# Redesigning a Helical Minibinder Against a TlpA Family Protein, Step by Step

The target is a TlpA family protein disulfide reductase from *Vibrio vulnificus*, and the binder is a 65-residue minibinder.

Target sequence: MSKYITLLLLSSVSIASECPTPDGFIEADNRLAWAYPTAKPVTLINLWAVWCPPCLKELPMLDNIATNSHYAIETIHIGNNPEAVENTFTKLEVKHLTKTIESNFNLLYDWGFQGLPATMVVINGSVRYGYAGYIRNNGKEVAQWLECLDSRYKEKT
Starting binder sequence: MIELTEEEVDELFDLAKNDPKKFKKKAKKYRKKAKKKAKEEGYELTDKEFFFNFGYYVKYLKENQ

The predicted pose of the binder on its target:
């Protein structure tokens, strides 16, 4: 039994190199446990605010790639503007993203960001990637990458 | 957030890169207008939120010219 377990570990070493990281996403040195539950093993977390025009501009792209996917895309609104968040999602026709509100502005610094929008990719409860600023990649590129990561993490069980 | 002319974006972007002290001083001139616009649009914008993100906003506008 123990000999077969060793062979399985060798096959998992090659998985991480087969999902090339898109430009702008920076691999985090995995030290930050994500404090909130995530719906799926690979979850993109977008940090935004209603007063942040580039945040608003990327929400529709994130909503679009959240549909019919094995990964999750979640948002956290920074700052207490609950009515404006609802109105913004309605106006932009965003239908598949979360509307979580975080009032503690200082958490952005703890997560390693100095501005919005900001994006993290959480894998099995650990922050593994970050993106500072407006995501310049197209949605297909991001979606294909997240599916690749999800496929890799399924094989790890 | 407030709208900026192409000339304002160019000036602010150069200041953010080359003279952060002058950038901060100039950014203060936009704070009051940004908070007024936020109130008109039905959301709150604090001073801390404005100064936290104004440089990122200018960079975004510059990159989208």

TlpA family proteins have a thioredoxin-like fold, and the Cys-Pro-Pro-Cys stretch at Cys52 to Cys55 is the family's typical redox motif.

The starting binder sat over this motif. Target residues Val50, Trp51, Pro53 and Pro54 lay on one side, and Phe105, Leu108 and Tyr109 formed a greasy helical patch. The loop from Gln114 to Leu116 ran between them, with Tyr134 and the positively charged Arg136 at the edge. The binder covered the site mainly with its third helix, helped by the loop before it.

Nothing here was measured at the bench: both the structures and the effects of each substitution came from a structure prediction model. Each step was compared with the current lead, the best design up to that point.

## 1. Asn53 to histidine, Tyr60 to phenylalanine

Two substitutions were made in the binder's third helix: histidine in place of Asn53 and phenylalanine in place of Tyr60. Asn53 touched the target's Trp51, Gly115 and Leu116, and its side chain hydrogen-bonded to the backbone of Leu116. Tyr60 rested against Pro54 and Tyr134. The pair was predicted to be deleterious, so the starting design remained the current lead. The model gave no dependable placement for the new side chains. Losing the tyrosine's hydroxyl may have mattered, but the two changes cannot be separated.

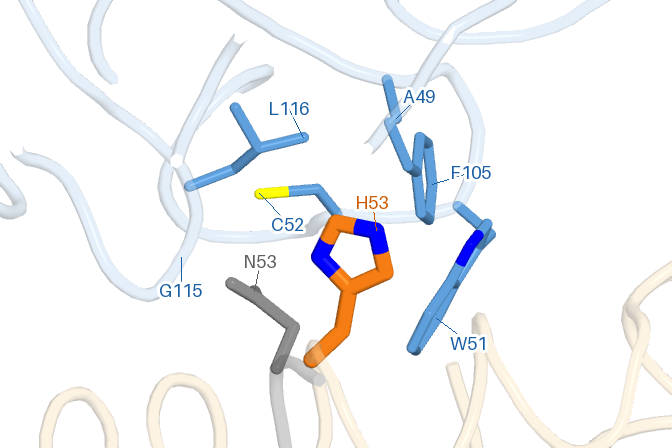
Close-up of histidine in place of Asn53, with the old side chain in gray, the new one in orange and target residues, including Trp51 and Leu116, in blue. Only one of the repeated predictions is pictured each time, with dashes for its possible hydrogen bonds; the description keeps to bonds found in a majority of the models.

## 2. Glu49 to phenylalanine, Phe52 to tyrosine, Glu63 to aspartate

Phenylalanine replaced Glu49, tyrosine replaced Phe52 and aspartate replaced Glu63, all on the third helix. Glu49 hydrogen-bonded to the target's Trp51 and also touched Phe105. Phe52 filled the patch formed by Phe105, Leu108, Tyr109, Gln114 and Gly115, while Glu63 formed a salt bridge with Arg136. Together the substitutions were predicted to weaken binding severely, and the lead did not change. No reliable interface was modelled. One plausible factor is the tyrosine's polar hydroxyl, placed against a largely greasy patch.

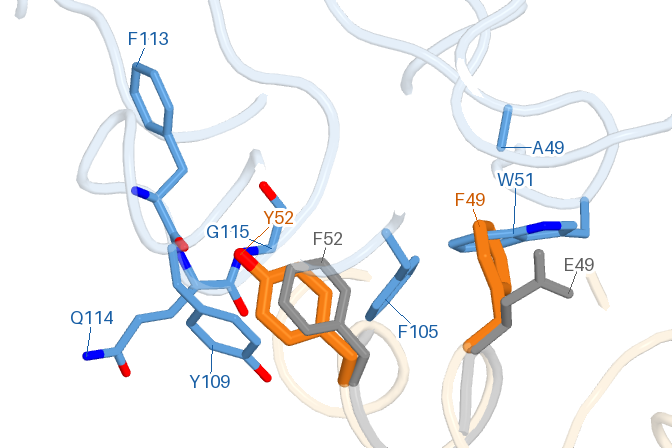
Close-up of tyrosine in place of Phe52 and phenylalanine in place of Glu49, laid onto the earlier pose near target residues Trp51, Phe105 and Tyr109.

## 3. Phe52 to tryptophan, Asn64 to glutamine

This step put tryptophan in place of Phe52, which covered the greasy patch described above, and glutamine in place of Asn64, which had no lasting contact with the target. A clear gain in binding was predicted, and the double variant became the current lead. Trp52 kept Phe105, Leu108, Gln114 and Gly115 and reached Leu116, though its contact with Tyr109 dropped out. Gln64 only grazed Arg136. The larger aromatic surface of tryptophan probably helped, although glutamine's share is unknown.

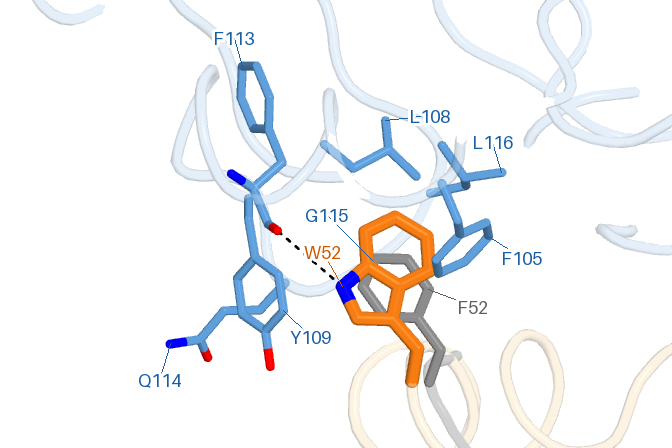
Close-up of tryptophan in place of Phe52, beside target residues Phe105, Leu108, Gln114 and Leu116.

## 4. Glu44 to glutamine

Glutamine took the place of Glu44, in the loop before the third helix. Glu44 met the target's Asn81 through a hydrogen bond from its own backbone. The substitution was predicted to be neutral, and the lead stayed as it was. Gln44 kept the same backbone hydrogen bond. Since the side chain was not making that contact, its loss of charge plausibly cost little.

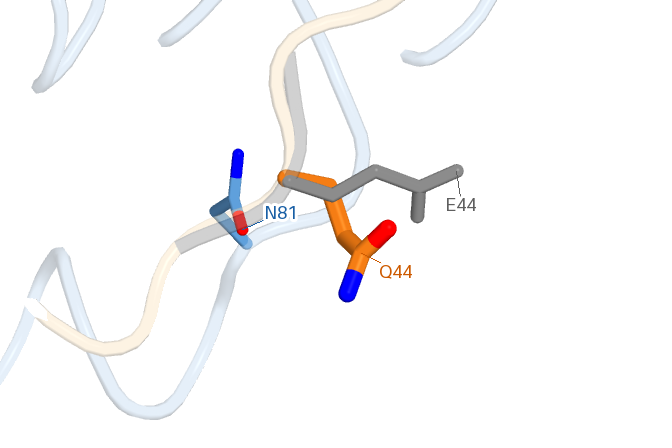
Close-up of glutamine in place of Glu44, near the target's Asn81.

## 5. Glu44 to aspartate, Tyr57 to threonine, Tyr60 to serine

Aspartate replaced Glu44, threonine replaced Tyr57 and serine replaced Tyr60. In the lead, Glu44 held Asn81 through its backbone, Tyr57 lay on Pro53 and Pro54, and Tyr60 covered Pro54 and Tyr134. The predicted loss was large, and the lead was kept. The model no longer placed these residues with confidence. Two aromatic rings had been exchanged for small polar side chains, which likely left the prolines poorly covered.

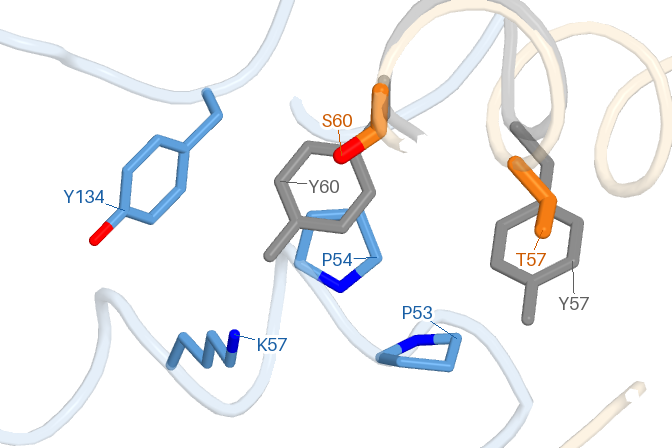
Close-up of serine in place of Tyr60 and threonine in place of Tyr57, laid onto the earlier pose near target residues Pro53, Pro54 and Tyr134.

## 6. Trp52 to tyrosine, Tyr57 to proline

Here tyrosine replaced Trp52, which was seated among Phe105, Leu108, Gln114, Gly115 and Leu116, and proline replaced Tyr57, which lay against the target's Pro53 and Pro54. The combination was predicted to be strongly harmful, leaving the lead in place. No trustworthy pose emerged. Proline tends to disrupt a helix when placed inside one, so damage to the binder's own shape is a reasonable suspicion.

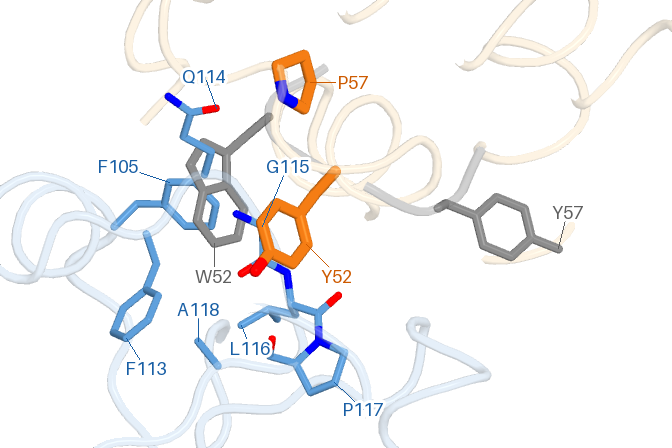
Close-up of tyrosine in place of Trp52 and proline in place of Tyr57, laid onto the earlier pose near target residues Phe105, Gln114 and Leu116.

## 7. Gln64 to glutamate

Glutamate was substituted for Gln64, near the end of the third helix, where the glutamine made only slight contact with the target's Arg136. Binding was predicted to weaken greatly, and the lead survived unchanged. The new residue had no confident position. A negative charge near an arginine would ordinarily seem favorable, so the contacts do not explain this result.

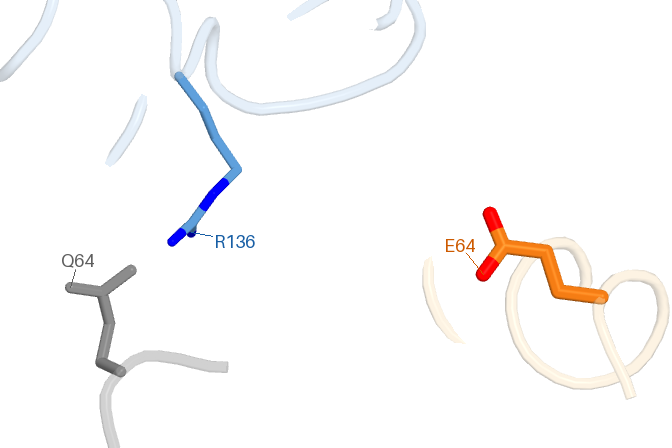
Close-up of glutamate in place of Gln64, laid onto the earlier pose near the target's Arg136.

## 8. Tyr56 to phenylalanine

Phenylalanine replaced Tyr56, a third-helix residue lying against the target's Gln114, Gly115, Leu116 and Gly133. The substitution was predicted to be beneficial by a clear margin, and it was carried into a new current lead. Phe56 kept every one of those contacts and added Ala132. The only chemical difference is the missing hydroxyl, which suggests that a purely nonpolar ring suits this surface better.

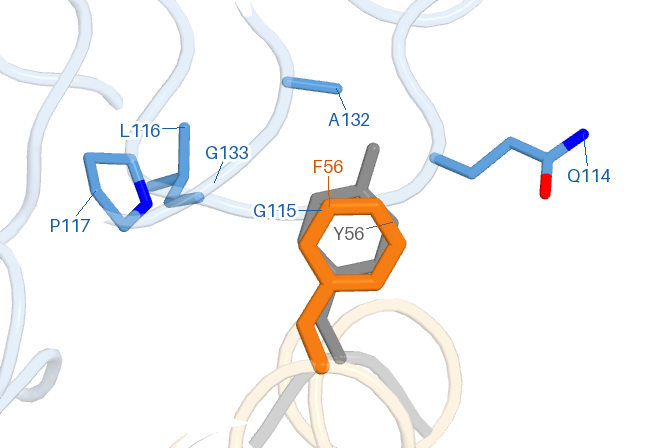
Close-up of phenylalanine in place of Tyr56, beside target residues Gln114, Leu116, Ala132 and Gly133.

## 9. Glu7 to lysine, Asn53 to isoleucine

Lysine replaced Glu7, on the first helix and away from the target, and isoleucine replaced Asn53. In the lead, Asn53 touched Trp51 and its side chain hydrogen-bonded to the backbone of Leu116. The pair was predicted to be highly deleterious, so the lead was retained. Ile53 still touched Trp51, but the binder shifted and Glu49 lost its contacts with Trp51 and Phe105. Isoleucine's side chain cannot form hydrogen bonds, which may be part of the cost.

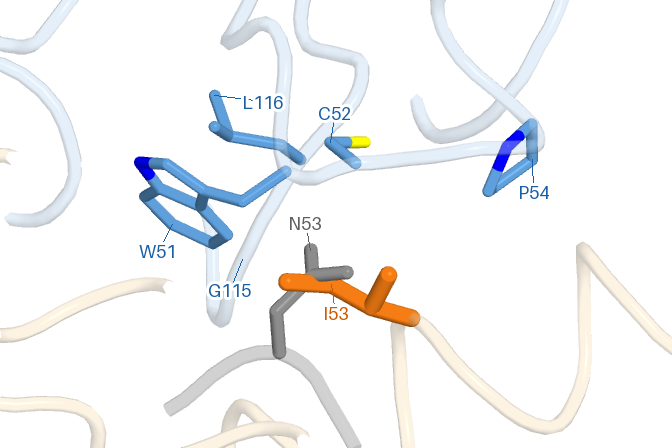
Close-up of isoleucine in place of Asn53, near target residues Trp51, Cys52, Pro54 and Leu116.

## 10. Tyr43 to phenylalanine, Glu49 to tyrosine, Phe56 to tryptophan

Phenylalanine replaced Tyr43, tyrosine replaced Glu49 and tryptophan replaced Phe56. Tyr43 touched Val50 and Trp51, Glu49 hydrogen-bonded to Trp51, and Phe56 occupied the surface from Gln114 to Leu116 along with Ala132 and Gly133. A large loss was predicted, and the lead held. None of the new side chains was placed reliably. Tryptophan may be too bulky for the space Phe56 filled, but the triple change does not isolate it.

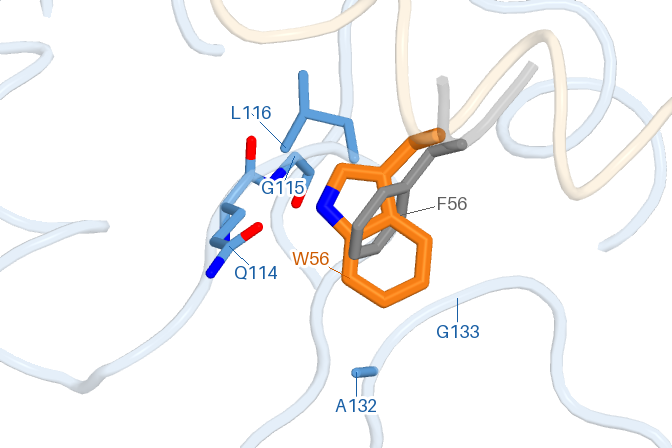
Close-up of tryptophan in place of Phe56, near target residues Gln114, Leu116, Ala132 and Gly133.

## 11. Glu44 to glycine

Glycine replaced Glu44, whose backbone still hydrogen-bonded to Asn81. By itself this was predicted to be severely harmful, and the lead remained. Yet Gly44 kept the backbone bond, and Trp52 even gained a hydrogen bond to Tyr109. The contacts therefore do not account for the loss; glycine's added flexibility in the loop is one possibility.

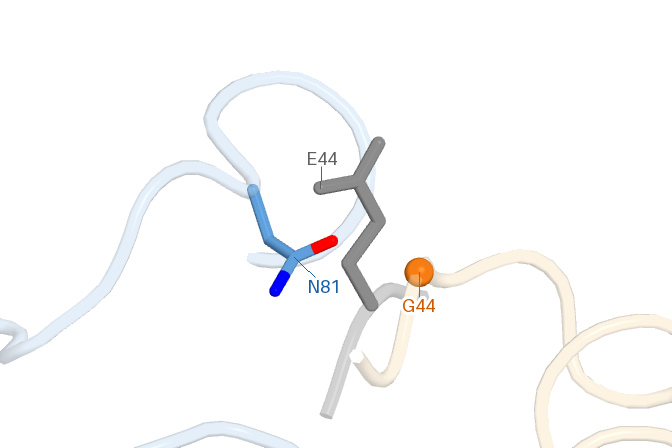
Close-up of glycine in place of Glu44, near the target's Asn81.

## 12. Glu63 to tryptophan

Tryptophan was introduced in place of Glu63, the partner of Arg136 in a salt bridge. The model predicted a much weaker complex, and the lead was not replaced. It offered no convincing pose. Tryptophan carries no charge to pair with the arginine, which probably contributed.

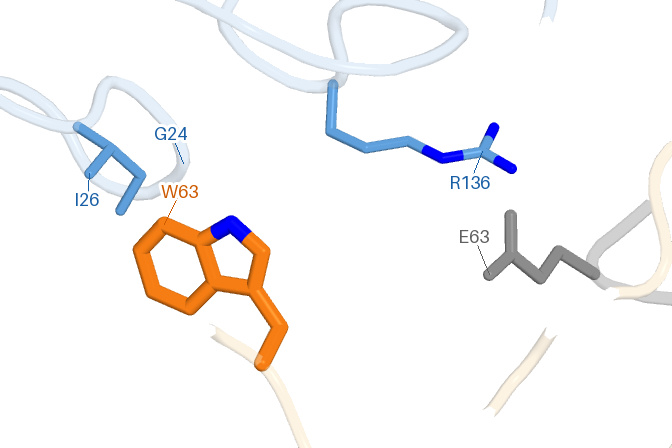
Close-up of tryptophan in place of Glu63, laid onto the earlier pose near target residues Gly24, Ile26 and Arg136.

## 13. Glu44 to arginine, Asn53 to isoleucine

Arginine replaced Glu44, the backbone partner of Asn81, and isoleucine replaced Asn53, which held Trp51 and the backbone of Leu116. The pair was predicted to weaken binding, and the lead stood. Arg44 lost its hold on the target. Ile53 touched Trp51, Cys52, Pro54 and Leu116, but the binder moved: Ala38 and Glu41 gained contacts with Trp51, while Lys48 left Phe105. The new greasy contacts apparently did not repay the lost polar ones.

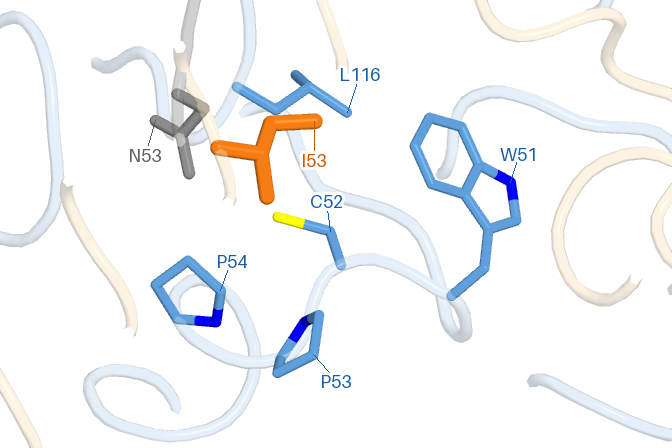
Close-up of isoleucine in place of Asn53, with the old binder laid onto the new pose, near target residues Trp51, Cys52, Pro54 and Leu116.

## 14. Asn53 to isoleucine

The same isoleucine was tried alone in place of Asn53, with its contact to Trp51 and side-chain hydrogen bond to the Leu116 backbone. It was predicted to be deleterious, though not drastically, and the lead was unchanged. Ile53 touched Trp51 and Leu116, but the pose shifted. Glu49 lost Trp51, and Gln64 lost a hydrogen bond to Lys57. Giving up polar contacts is the likeliest cost.

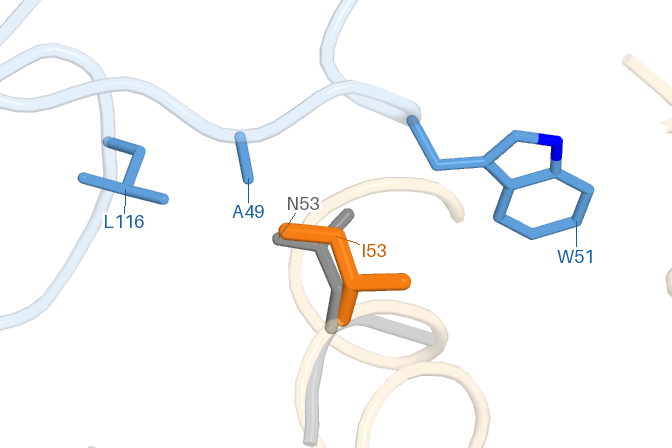
Close-up of isoleucine in place of Asn53, with the old binder laid onto the new pose, near target residues Ala49, Trp51 and Leu116.

## 15. Phe56 to isoleucine, Tyr60 to isoleucine, Gln64 to tyrosine

Isoleucine replaced both Phe56 and Tyr60, and tyrosine replaced Gln64. Phe56 covered Gln114 to Leu116, Ala132 and Gly133; Tyr60 lay on Pro54 and Tyr134; Gln64 hydrogen-bonded to Lys57. The set was predicted to be extremely harmful, and the lead persisted. No firm interface was modelled. Loss of two aromatic rings from the helix is a likely contributor.

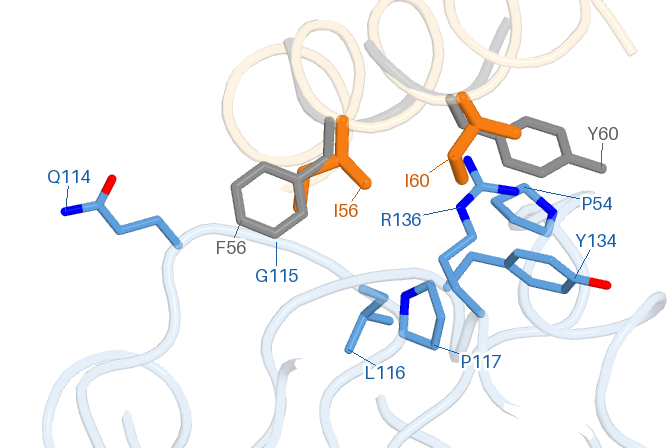
Close-up of isoleucine in place of Phe56 and Tyr60, laid onto the earlier pose near target residues Pro54, Gln114, Leu116 and Tyr134.

## 16. Trp52 to tyrosine, Asn53 to lysine

Tyrosine replaced Trp52 and lysine replaced Asn53. Trp52 spanned Phe105, Leu108, Tyr109 and Gln114 to Leu116, and its side chain hydrogen-bonded to the backbone of Phe113. Asn53 held Trp51 and the Leu116 backbone. Binding was predicted to drop sharply, so the lead continued. Neither new side chain settled into a confident pose. Tyrosine offers less aromatic surface than tryptophan, a plausible part of the loss.

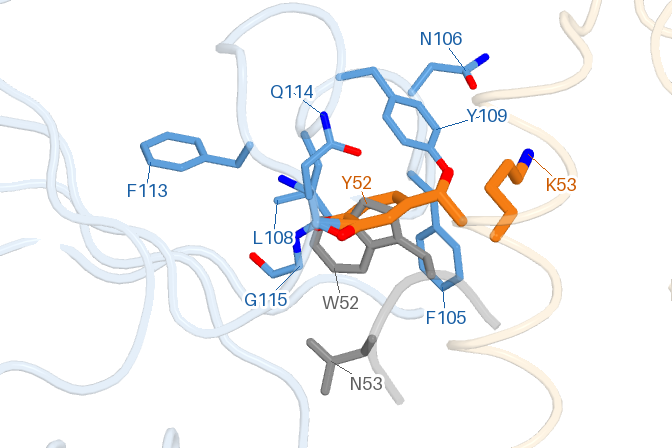
Close-up of tyrosine in place of Trp52 and lysine in place of Asn53, near target residues Phe105, Leu108, Tyr109 and Gln114.

## 17. Glu7 to lysine, Lys26 to leucine, Asn53 to isoleucine

Lysine replaced Glu7 and leucine replaced Lys26, on the first and second helices, neither in contact with the target. Isoleucine replaced Asn53, which held Trp51 and the Leu116 backbone. The trio was predicted to strengthen binding greatly and became the lead. Ile53 now met Ala49 and Cys52, Lys37 and Ala38 touched Trp51, and Tyr43 hydrogen-bonded to Asn81. Without Lys26 to leucine, the other two had been predicted to be highly deleterious, so leucine made the difference in this combination. Because Leu26 does not touch the target, its effect may run through the binder's own packing.

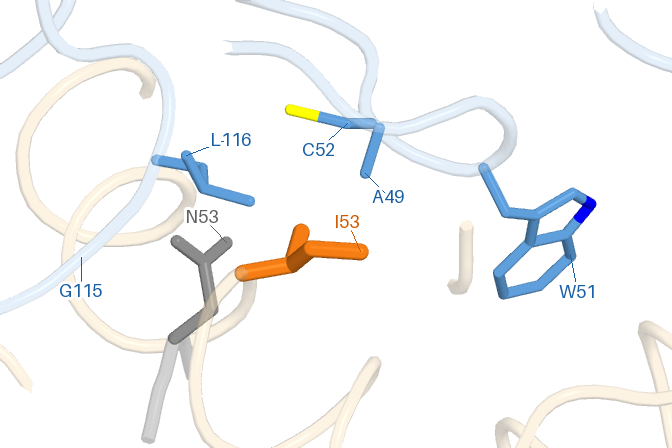
Close-up of isoleucine in place of Asn53, near target residues Ala49, Trp51, Cys52 and Leu116.

## The final design

The lead from step 17 was the best overall, with a large predicted gain over the starting design.

Final binder sequence: MIELTEKEVDELFDLAKNDPKKFKKLAKKYRKKAKKKAKEEGYELTDKEFFWIFGFYVKYLKEQQ

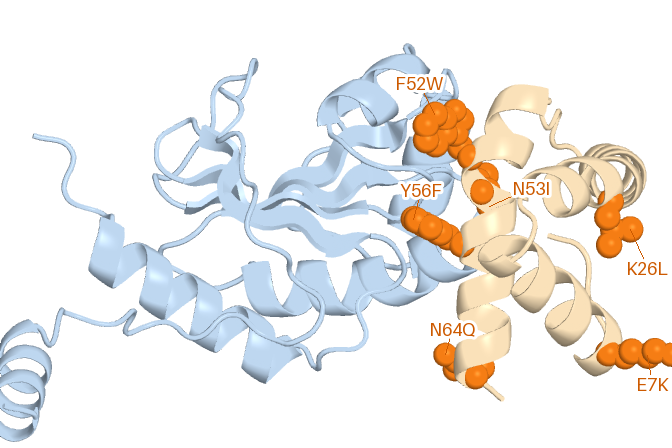
The whole final complex, with the target in pale blue, the binder in pale orange and the side chains that differ from the start shown as orange spheres.

## What this target wants from a binder

The predictions favored a third helix lined with aromatic residues. Position 52 faced the patch around Phe105 and Leu108, where tryptophan came with a gain and every variant carrying tyrosine lost. Position 56 favored phenylalanine beside Leu116 and Ala132: removing tyrosine's hydroxyl helped on its own, while tryptophan and isoleucine appeared only in failing combinations. Tyrosines at 57 and 60 covered Pro53, Pro54 and Tyr134, and every set that replaced them lost.

Charge mattered at the edge. The predictions favored keeping Glu63 opposite Arg136, and Glu49 near Trp51 and Asn81, though Glu49 was only ever changed alongside other residues. At position 64, glutamine was favored over glutamate, for reasons the contacts do not show.

Position 53 depended on its surroundings. Isoleucine was predicted to hurt alone but was part of the best design once Leu26 and Lys7 were also present. At position 44, glutamine was harmless and glycine was costly.

The predictions therefore advise against polar or small replacements for the helix's aromatic residues, proline within that helix, and loss of the charge facing Arg136. They also suggest retesting a failed contact residue when the binder's supporting positions change.